# Designing a minibinder for a Cds6 C-terminal domain-containing protein

The target is a Cds6 C-terminal domain-containing protein from Limnohabitans sp. 2KL-1.

Target sequence: MQPTETSGKPDPNIQPESAPAPAIAALKTELGQTSPVVQGSLPSTGDTTAALKTALDQWSTAWRAQDVPTYLGMYAADFLTPQRMSHRDWAQMRSARILGKQKIQHAIRDVQIDQQGLSATVKFTQIYADERTEITDRKTMQWVFREGRWLIKREATD

Starting binder sequence: QKFNPNDFFQMVRDVESGKMGLKELTKTYKKLHKLAEKEIKELIKKKKAKEQGLSDEPVPSNETLKEMMDFLDYMPKVFMKLVKAAQ

A model of the two together, with the target as the first chain:
């Protein structure tokens, strides 16, 4: 459940070398498209739009796997918390919610990405289920590219 | 007036630091839990009214309401731990 190599939260070096790779294929077939026009201004070793799609899948996969260190590590240190909660309190609340479930199902549909340089707006339909509830929402995220990776700066659900 | 999870976590820190004893913990917890319960009940009513076409008031997303309900279930578990540790 909690691999020891993912110690230290929220450590940005948490890499998902663990097993949830199968979900990537499903995500790729359902992604909407947005063409980034500022491709040459990004310092990464590749298509940063592809990196963003991978990060979104990693976020979803970590939630389903109840891998709290990986999940929380996707959030920027200055993530805009609800009700201006401290990042520590927000992380503790989110961790308790995730770890308190027997199982979590999470799927993303109808992804729209609008990337402008080192920031992106990502919109998608989120289908969430646990042992008590199944819900569907439209979610909007603001992602920022920092220190070689995409991180979540804001999230809101309609 | 409105429930804020920060108030709950501040209570936890105050107990853990020794600023708050068992009597004050119990009183503060009951206040916070009642506030959270009341807010959730009101939001559920608003959501049902909107679903039935009886109101146009904005309501929180299903995910937001779920988060609040999950936190309400979490709060008594933490409270019990704090009471046990304060003995």
């Amino acid at each position: 459940m909690q691999p020891t190599e993912t110690s230290g939260k929220p450590d940005p070096n948490i890499q998902p070398e663990s097993a949830p790779a199968p979900a990537i294929a499903a995500l790729k077939t359902e992604l909407g498209q947005t063409s980034p026009v500022v491709q040459g201004s990004l310092p990464s070793t590749g298509d940063t739009t592809a990196a963003l799609k991978t990060a979104l899948d990693q976020w979803s996969t970590a939630w389903r796997a109840q891998d709290v260190p990986t999940y929380l590590g996707m959030y920027a240190a200055d993530f805009l918390t609800p009700q201006r909660m401290s990042h520590r309190d927000w992380a503790q609340m989110r961790s308790a919610r995730i770890l308190g479930k027997q199982k979590i199902q999470h799927a993303i549909r109808d992804v729209q990405i609008d990337q402008q340089g080192l920031s992106a707006t990502v919109k998608f339909t989120q289908i969430y289920a646990d042992e008590r509830t199944e819900i569907t929402d439209r979610k909007t995220m603001q992602w920022v590219f920092r220190e070689g990776r995409w991180l979540i700066k804001r999230e809101a659900t309609d | 007036q409105k429930f804020n999870p920060n108030d709950f976590f501040q209570m936890v820190r105050d107990v853990e630091s020794g600023k708050m004893g068992l009597k004050e913990l119990t009183k503060t917890y009951k206040k916070l839990h009642k506030l959270a319960e009341k807010e959730i009940k009101e939001l559920i009513k608003k959501k049902k009214a909107k679903e039935q076409g009886l109101s146009d008031e904005p309501v929180p997303s299903n995910e937001t309401l779920k988060e609040m309900m999950d936190f309400l279930d979490y709060m008594p578990k933490v409270f019990m731990k704090l009471v046990k540790a304060a003995q």

All structures and effects described here are predictions from a structural model, plausible but untested by experiment.

## Step 1: F9M

The binder's F9, in helix 1, packs against target M85, D89, Q92 and M93. Would the F9M variant be expected to outcompete the parent, meaning the best design so far?

Result: No, it would plausibly lose by a wide margin. Methionine touches only D89, the binder shifts, and its Y74 loses a hydrogen bond to target Q92. A slender, flexible side chain probably cannot cover this patch as the ring does.

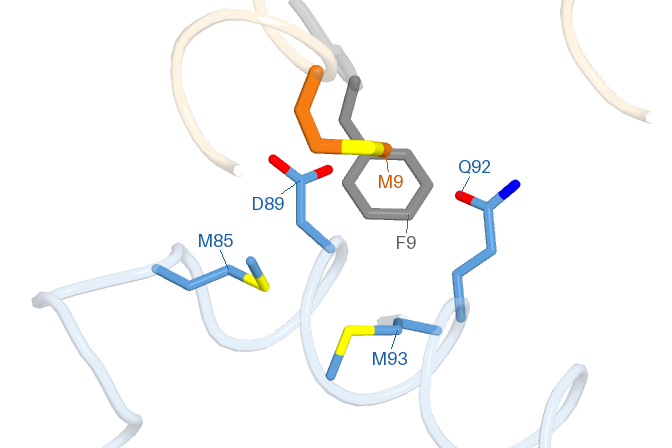
F9M beside target M85, D89, Q92 and M93, with the old side chain gray, the new one orange and target residues blue. Throughout, dashed lines are the polar contacts of just the one model drawn; the discussion ignores those that don't recur across predictions.

## Step 2: R13K and E63L

The binder's R13, in helix 1, forms a salt bridge with target D89. Its E63, in helix 3, pairs with target R97 and K139 and hydrogen-bonds to Q126, T157 and the D137 backbone, despite D137's like charge. Do R13K and E63L make the binder stick better?

Result: No, predicted binding is far worse, with no reliable placement on the target. Leucine cannot replace glutamate's polar bonds, but this step cannot divide the blame between the changes.

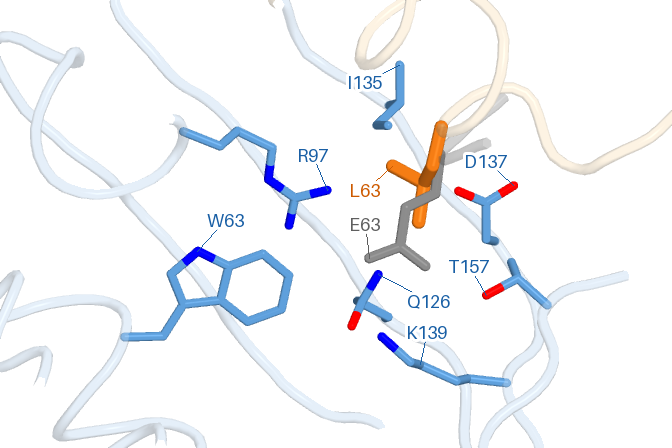
E63L overlaid on the parent's pose, near target R97, Q126, D137, K139 and T157.

## Step 3: N62R and F71H

In binder helix 3, N62 rests on target I135 and hydrogen-bonds to the D137 backbone, while F71 lies against target M93. Where does the variant with N62R and F71H stand relative to the parent?

Result: Far behind in predicted binding, and its position is uncertain. Arginine may be too long for the site, or histidine too polar for the methionine.

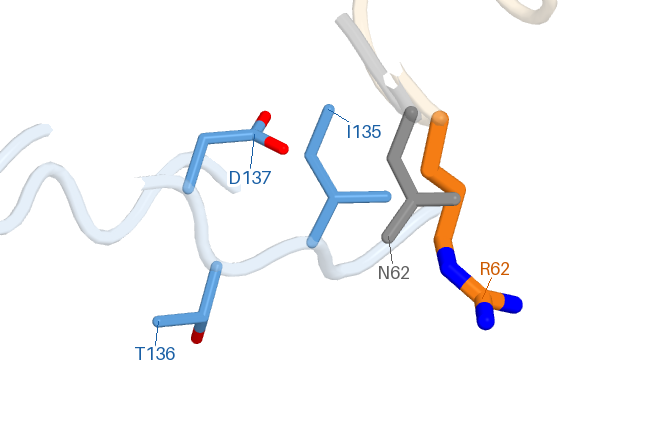
N62R overlaid on the parent's pose, near target I135, T136 and D137.

## Step 4: Y74Q

The binder's Y74, in helix 3, hydrogen-bonds to target Q92 and covers A96. Say we engineer in Y74Q: gain, loss or no real change?

Result: A large predicted loss, with no dependable pose. Glutamine can still form hydrogen bonds, so tyrosine's reach and flat packing surface may be what matters.

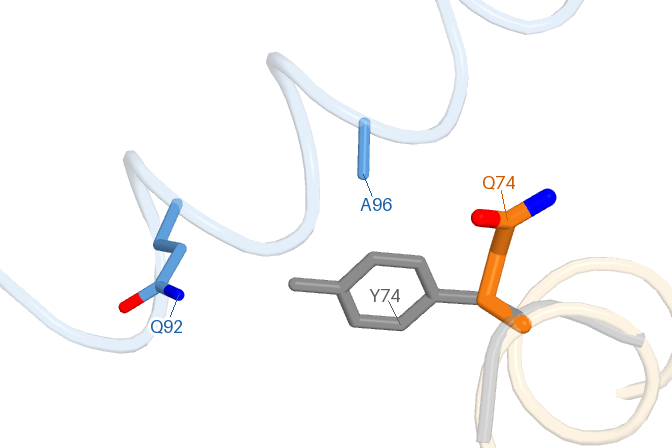
Y74Q overlaid on the parent's pose, near target Q92 and A96.

## Step 5: E63N

The binder's E63 reaches the target's positive R97 and K139 and polar Q126 and T157. Does the E63N variant bind more tightly than the parent?

Result: No, modelled binding is much weaker, and no convincing complex forms. Asparagine is polar but shorter and neutral, so lost reach or lost charge could be responsible.

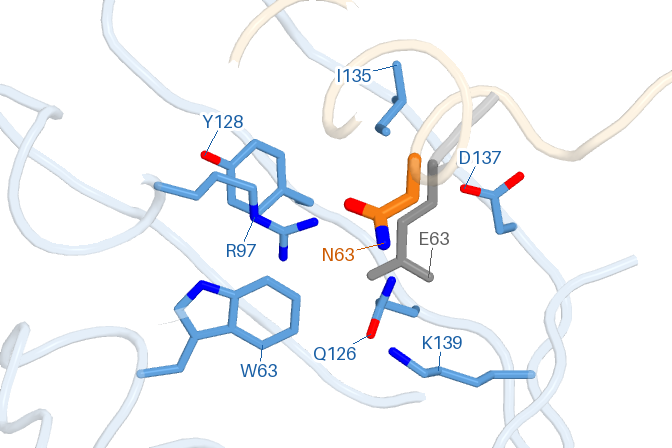
E63N overlaid on the parent's pose, near target R97, Q126, D137 and K139.

## Step 6: D70S

The binder's D70, in helix 3, leans on target R97 and forms a salt bridge with K101, close to the negative D130. Would D70S hurt binding?

Result: Yes, it is predicted to hurt badly, leaving the docking unresolved. Attraction to the nearby positive residues apparently outweighs any repulsion from D130.

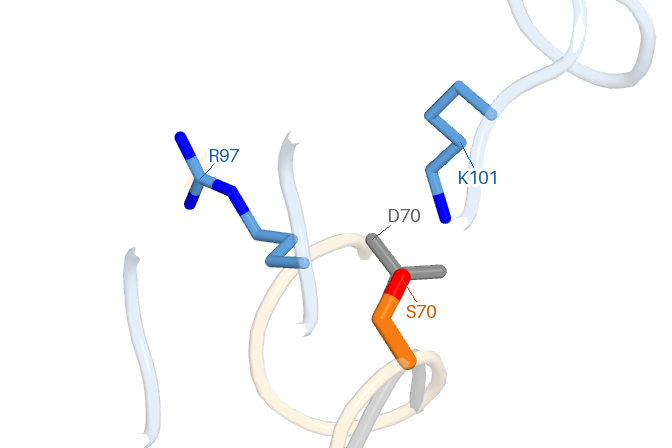
D70S overlaid on the parent's pose, near target R97 and K101.

## Step 7: N6Y and F71L

The binder's N6, in helix 1, touches target M85, and its F71 touches target M93. Would a variant with N6Y and F71L outcompete the parent?

Result: No, it is expected to lose heavily, and the model cannot place it securely. Tyrosine may crowd the M85 loop, or leucine may cover M93 poorly. Both variants lacking F71 fail, but each carries another change.

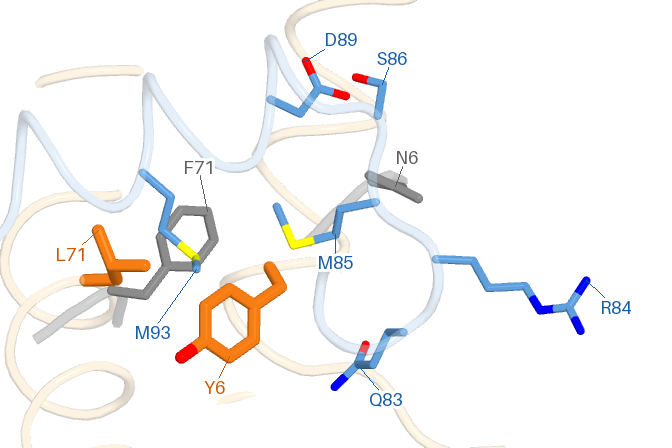
N6Y and F71L overlaid on the parent's pose, near target M85, D89 and M93.

## Step 8: E63Q

The binder's E63 combines salt bridges to target R97 and K139 with hydrogen bonds to Q126 and T157. Does E63Q, which keeps its length, make the binder stick better?

Result: No, computed binding is far worse, without a trustworthy pose. Glutamine has nearly the same shape, so the negative charge is probably essential. Leucine and asparagine lack it too.

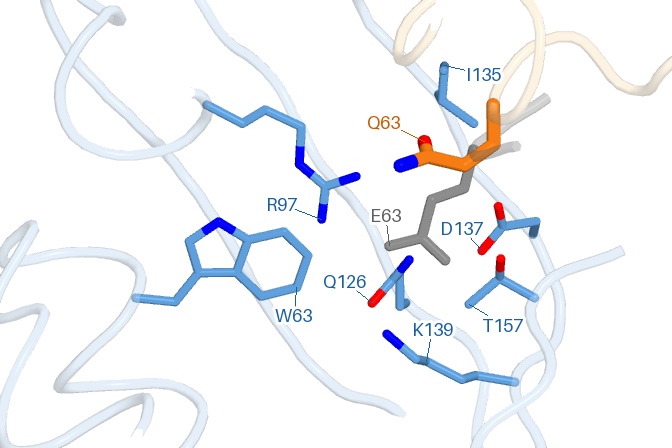
E63Q near target R97, Q126, D137, K139 and T157.

## Step 9: R13K

The binder's R13 pairs with target D89. Where does R13K, this time on its own, stand against the parent?

Result: Far behind, by prediction, with no settled binding position. Lysine preserves the charge, so arginine's longer reach or forked hydrogen-bonding tip probably matters. This change alone could account for the loss in step 2.

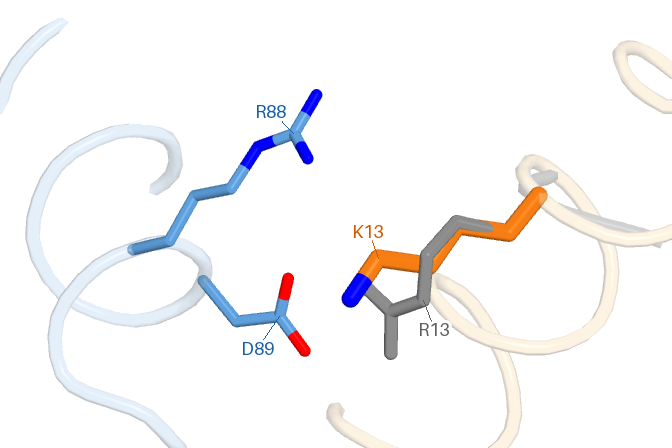
R13K overlaid on the parent's pose, near target R88 and D89.

## Step 10: E37K

The binder's E37, in helix 2, makes no lasting contact with the target. Say we reverse its charge with E37K: gain, loss or no real change?

Result: A predicted gain, and E37K joins the parent. Lysine makes no steady contact either, so the contacts do not explain the improvement.

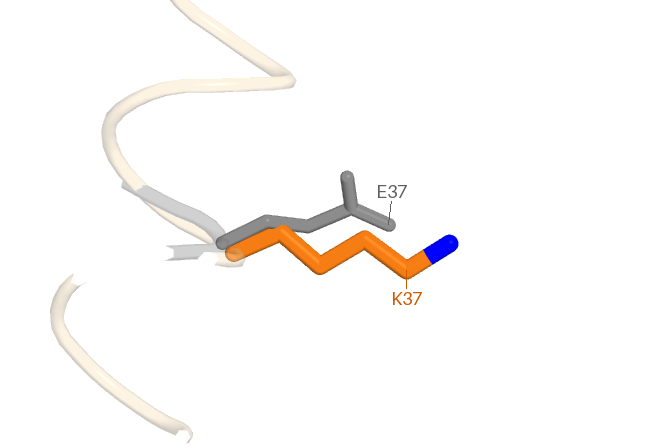
E37K, with no target residue close enough to draw.

## Step 11: P60H and S61H

In the loop before binder helix 3, P60 has no steady target contact and S61 rests on target T157. Does the variant with P60H and S61H bind more tightly than the parent?

Result: No, predicted binding is much weaker, and the placement becomes unreliable. Removing proline may loosen the loop, or histidine may be too bulky beside T157.

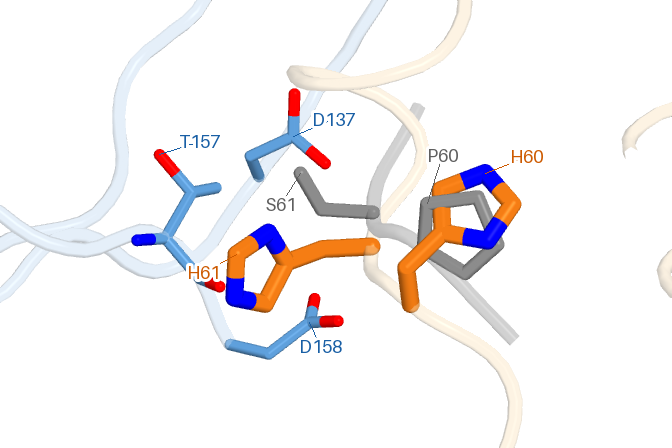
P60H and S61H overlaid on the parent's pose, near target D137, T157 and D158.

## Step 12: K66A and M69I

In binder helix 3, K66 forms a salt bridge with target D130, hydrogen-bonds to T133 and packs against T133 and I135, close to the positive K101. The binder's M69 has no steady contact. Would K66A and M69I hurt binding?

Result: No, they are predicted to help, and both enter the parent. A66 only grazes target R97, T133 and I135, I69 brushes target R132, and the binder's D70 gains a salt bridge to R132. Removing lysine may ease repulsion from K101 and free D70 to pair, though neither change is tested alone.

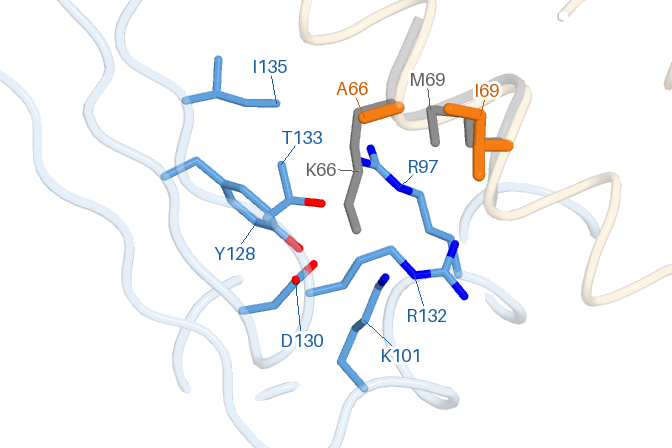
K66A and M69I near target R97, K101, D130, R132, T133 and I135.

## Step 13: F9Y and V83I

The binder's F9 sits on target M85, D89, Q92 and M93, while its V83, in helix 3, has no steady contact. Would a variant with F9Y and V83I outcompete the parent?

Result: No, it would plausibly lose by a long way. The binder shifts, Y9 keeps only target M85 and D89, and I83 stays off the target. Binder E67 gains a salt bridge to target R97 and binder R13 moves away from the target's positive R88, but these do not compensate. The added hydroxyl may fit poorly, although V83I could contribute.

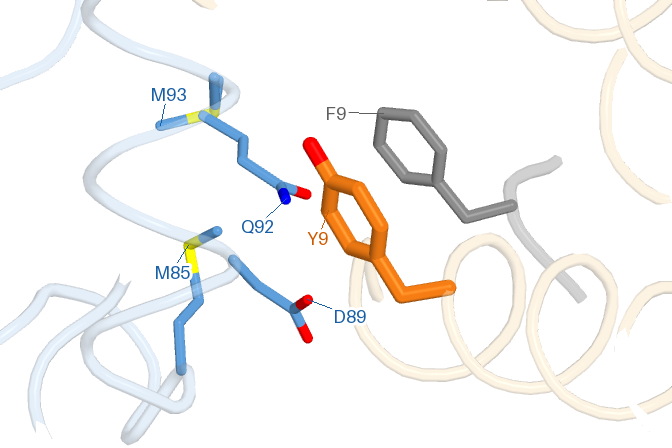
F9Y near target M85, D89, Q92 and M93.

## Step 14: N6S

The binder's N6 lies against target M85. Does N6S make the binder stick better?

Result: Yes, predicted binding improves, and the parent takes on N6S. Serine hydrogen-bonds to target D89, while the binder's F3 gains a backbone hydrogen bond to target Q83 and its N4 packs against Q83. The smaller side chain probably lets this end of the binder settle closer, consistent with possible crowding by tyrosine in step 7.

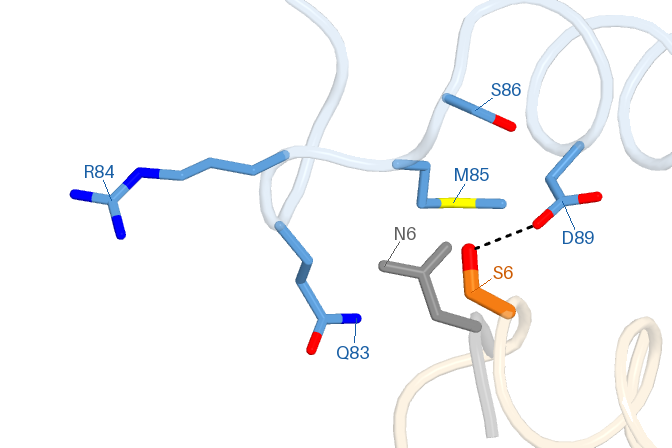
N6S near target Q83, M85, S86 and D89.

## Step 15: S61P

The binder's loop residue S61 touches target T157. Where does the S61P variant stand relative to the parent?

Result: Behind it in predicted binding. Proline still touches T157, but binder E63 no longer packs there, and binder F3 loses its backbone bond to target Q83. A stiffer loop may slightly alter how the binder sits.

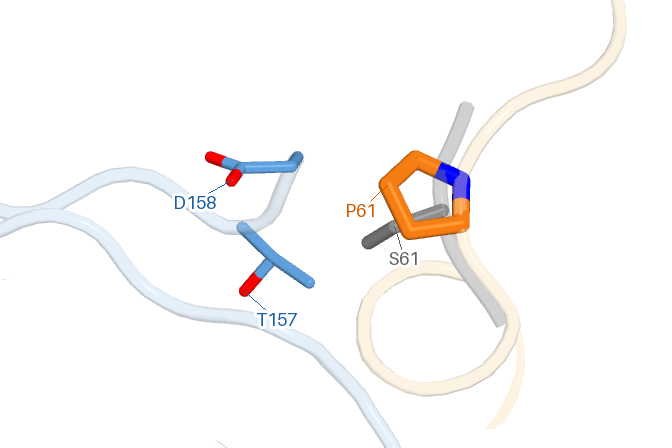
S61P near target T157 and D158.

## Step 16: E67K

The binder's E67, in helix 3, forms salt bridges with target R94 and R97 and packs against R97. Say we engineer in E67K: gain, loss or no real change?

Result: A large predicted loss, with no credible docking. Lysine would face positive arginines, likely turning attraction into repulsion.

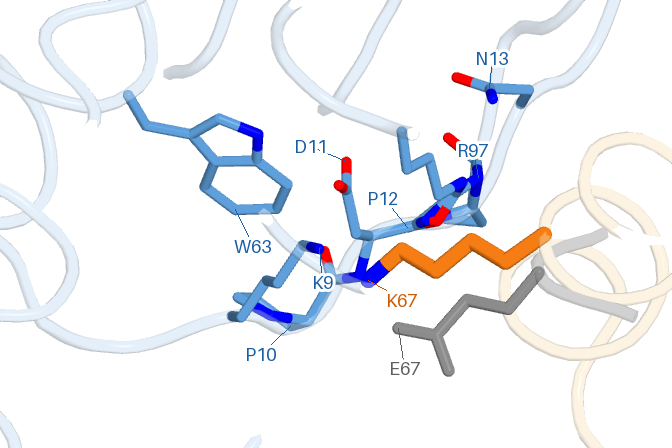
E67K overlaid on the parent's pose, with target W63, R97 and the stretch from K9 to N13.

## The best design and what the target favors

The best design comes from step 14 and carries N6S, E37K, K66A and M69I. Its predicted binding is far better than the starting design's, and its interface is modelled with confidence.

Final binder sequence: QKFNPSDFFQMVRDVESGKMGLKELTKTYKKLHKLAKKEIKELIKKKKAKEQGLSDEPVPSNETLAEMIDFLDYMPKVFMKLVKAAQ

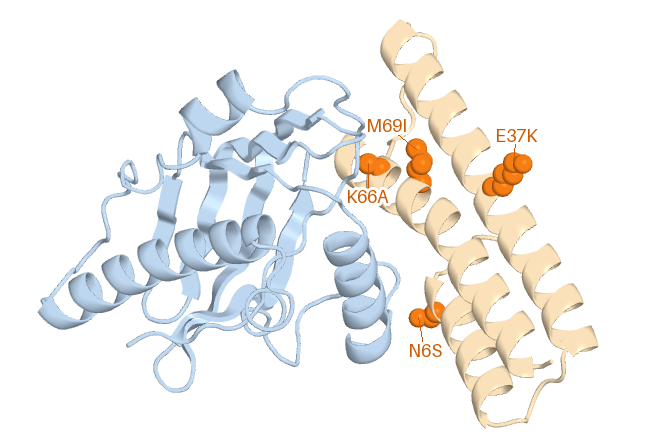
The whole final complex, with the target pale blue, the binder pale orange and side chains that differ from the start as orange spheres.

The predictions favor an acidic face on binder helix 3. Binder E63 meets target K139, Q126 and T157, E67 meets target R94 and R97, and D70 meets target R97, K101 and R132. Binder D73 also pairs with R132 but is untested. Alanine at 66 with isoleucine at 69 suits this face as a pair.

Beside these charges, the model prefers rings: binder F9 against target D89, Q92 and M93, and binder Y74 over target A96. Binder F71, on target M93, also looks worth keeping, on less direct evidence. Target D89 is best served by arginine at binder position 13 and a small serine at 6. Lysine at binder position 37 is favored for reasons the contacts do not reveal.

The predictions argue against removing or reversing the negative charge at binder positions 63, 67 and 70, and against stiffening or enlarging the loop residue at 61. Even conservative swaps deserve caution, since F9M, R13K and E63Q each cause a large predicted loss.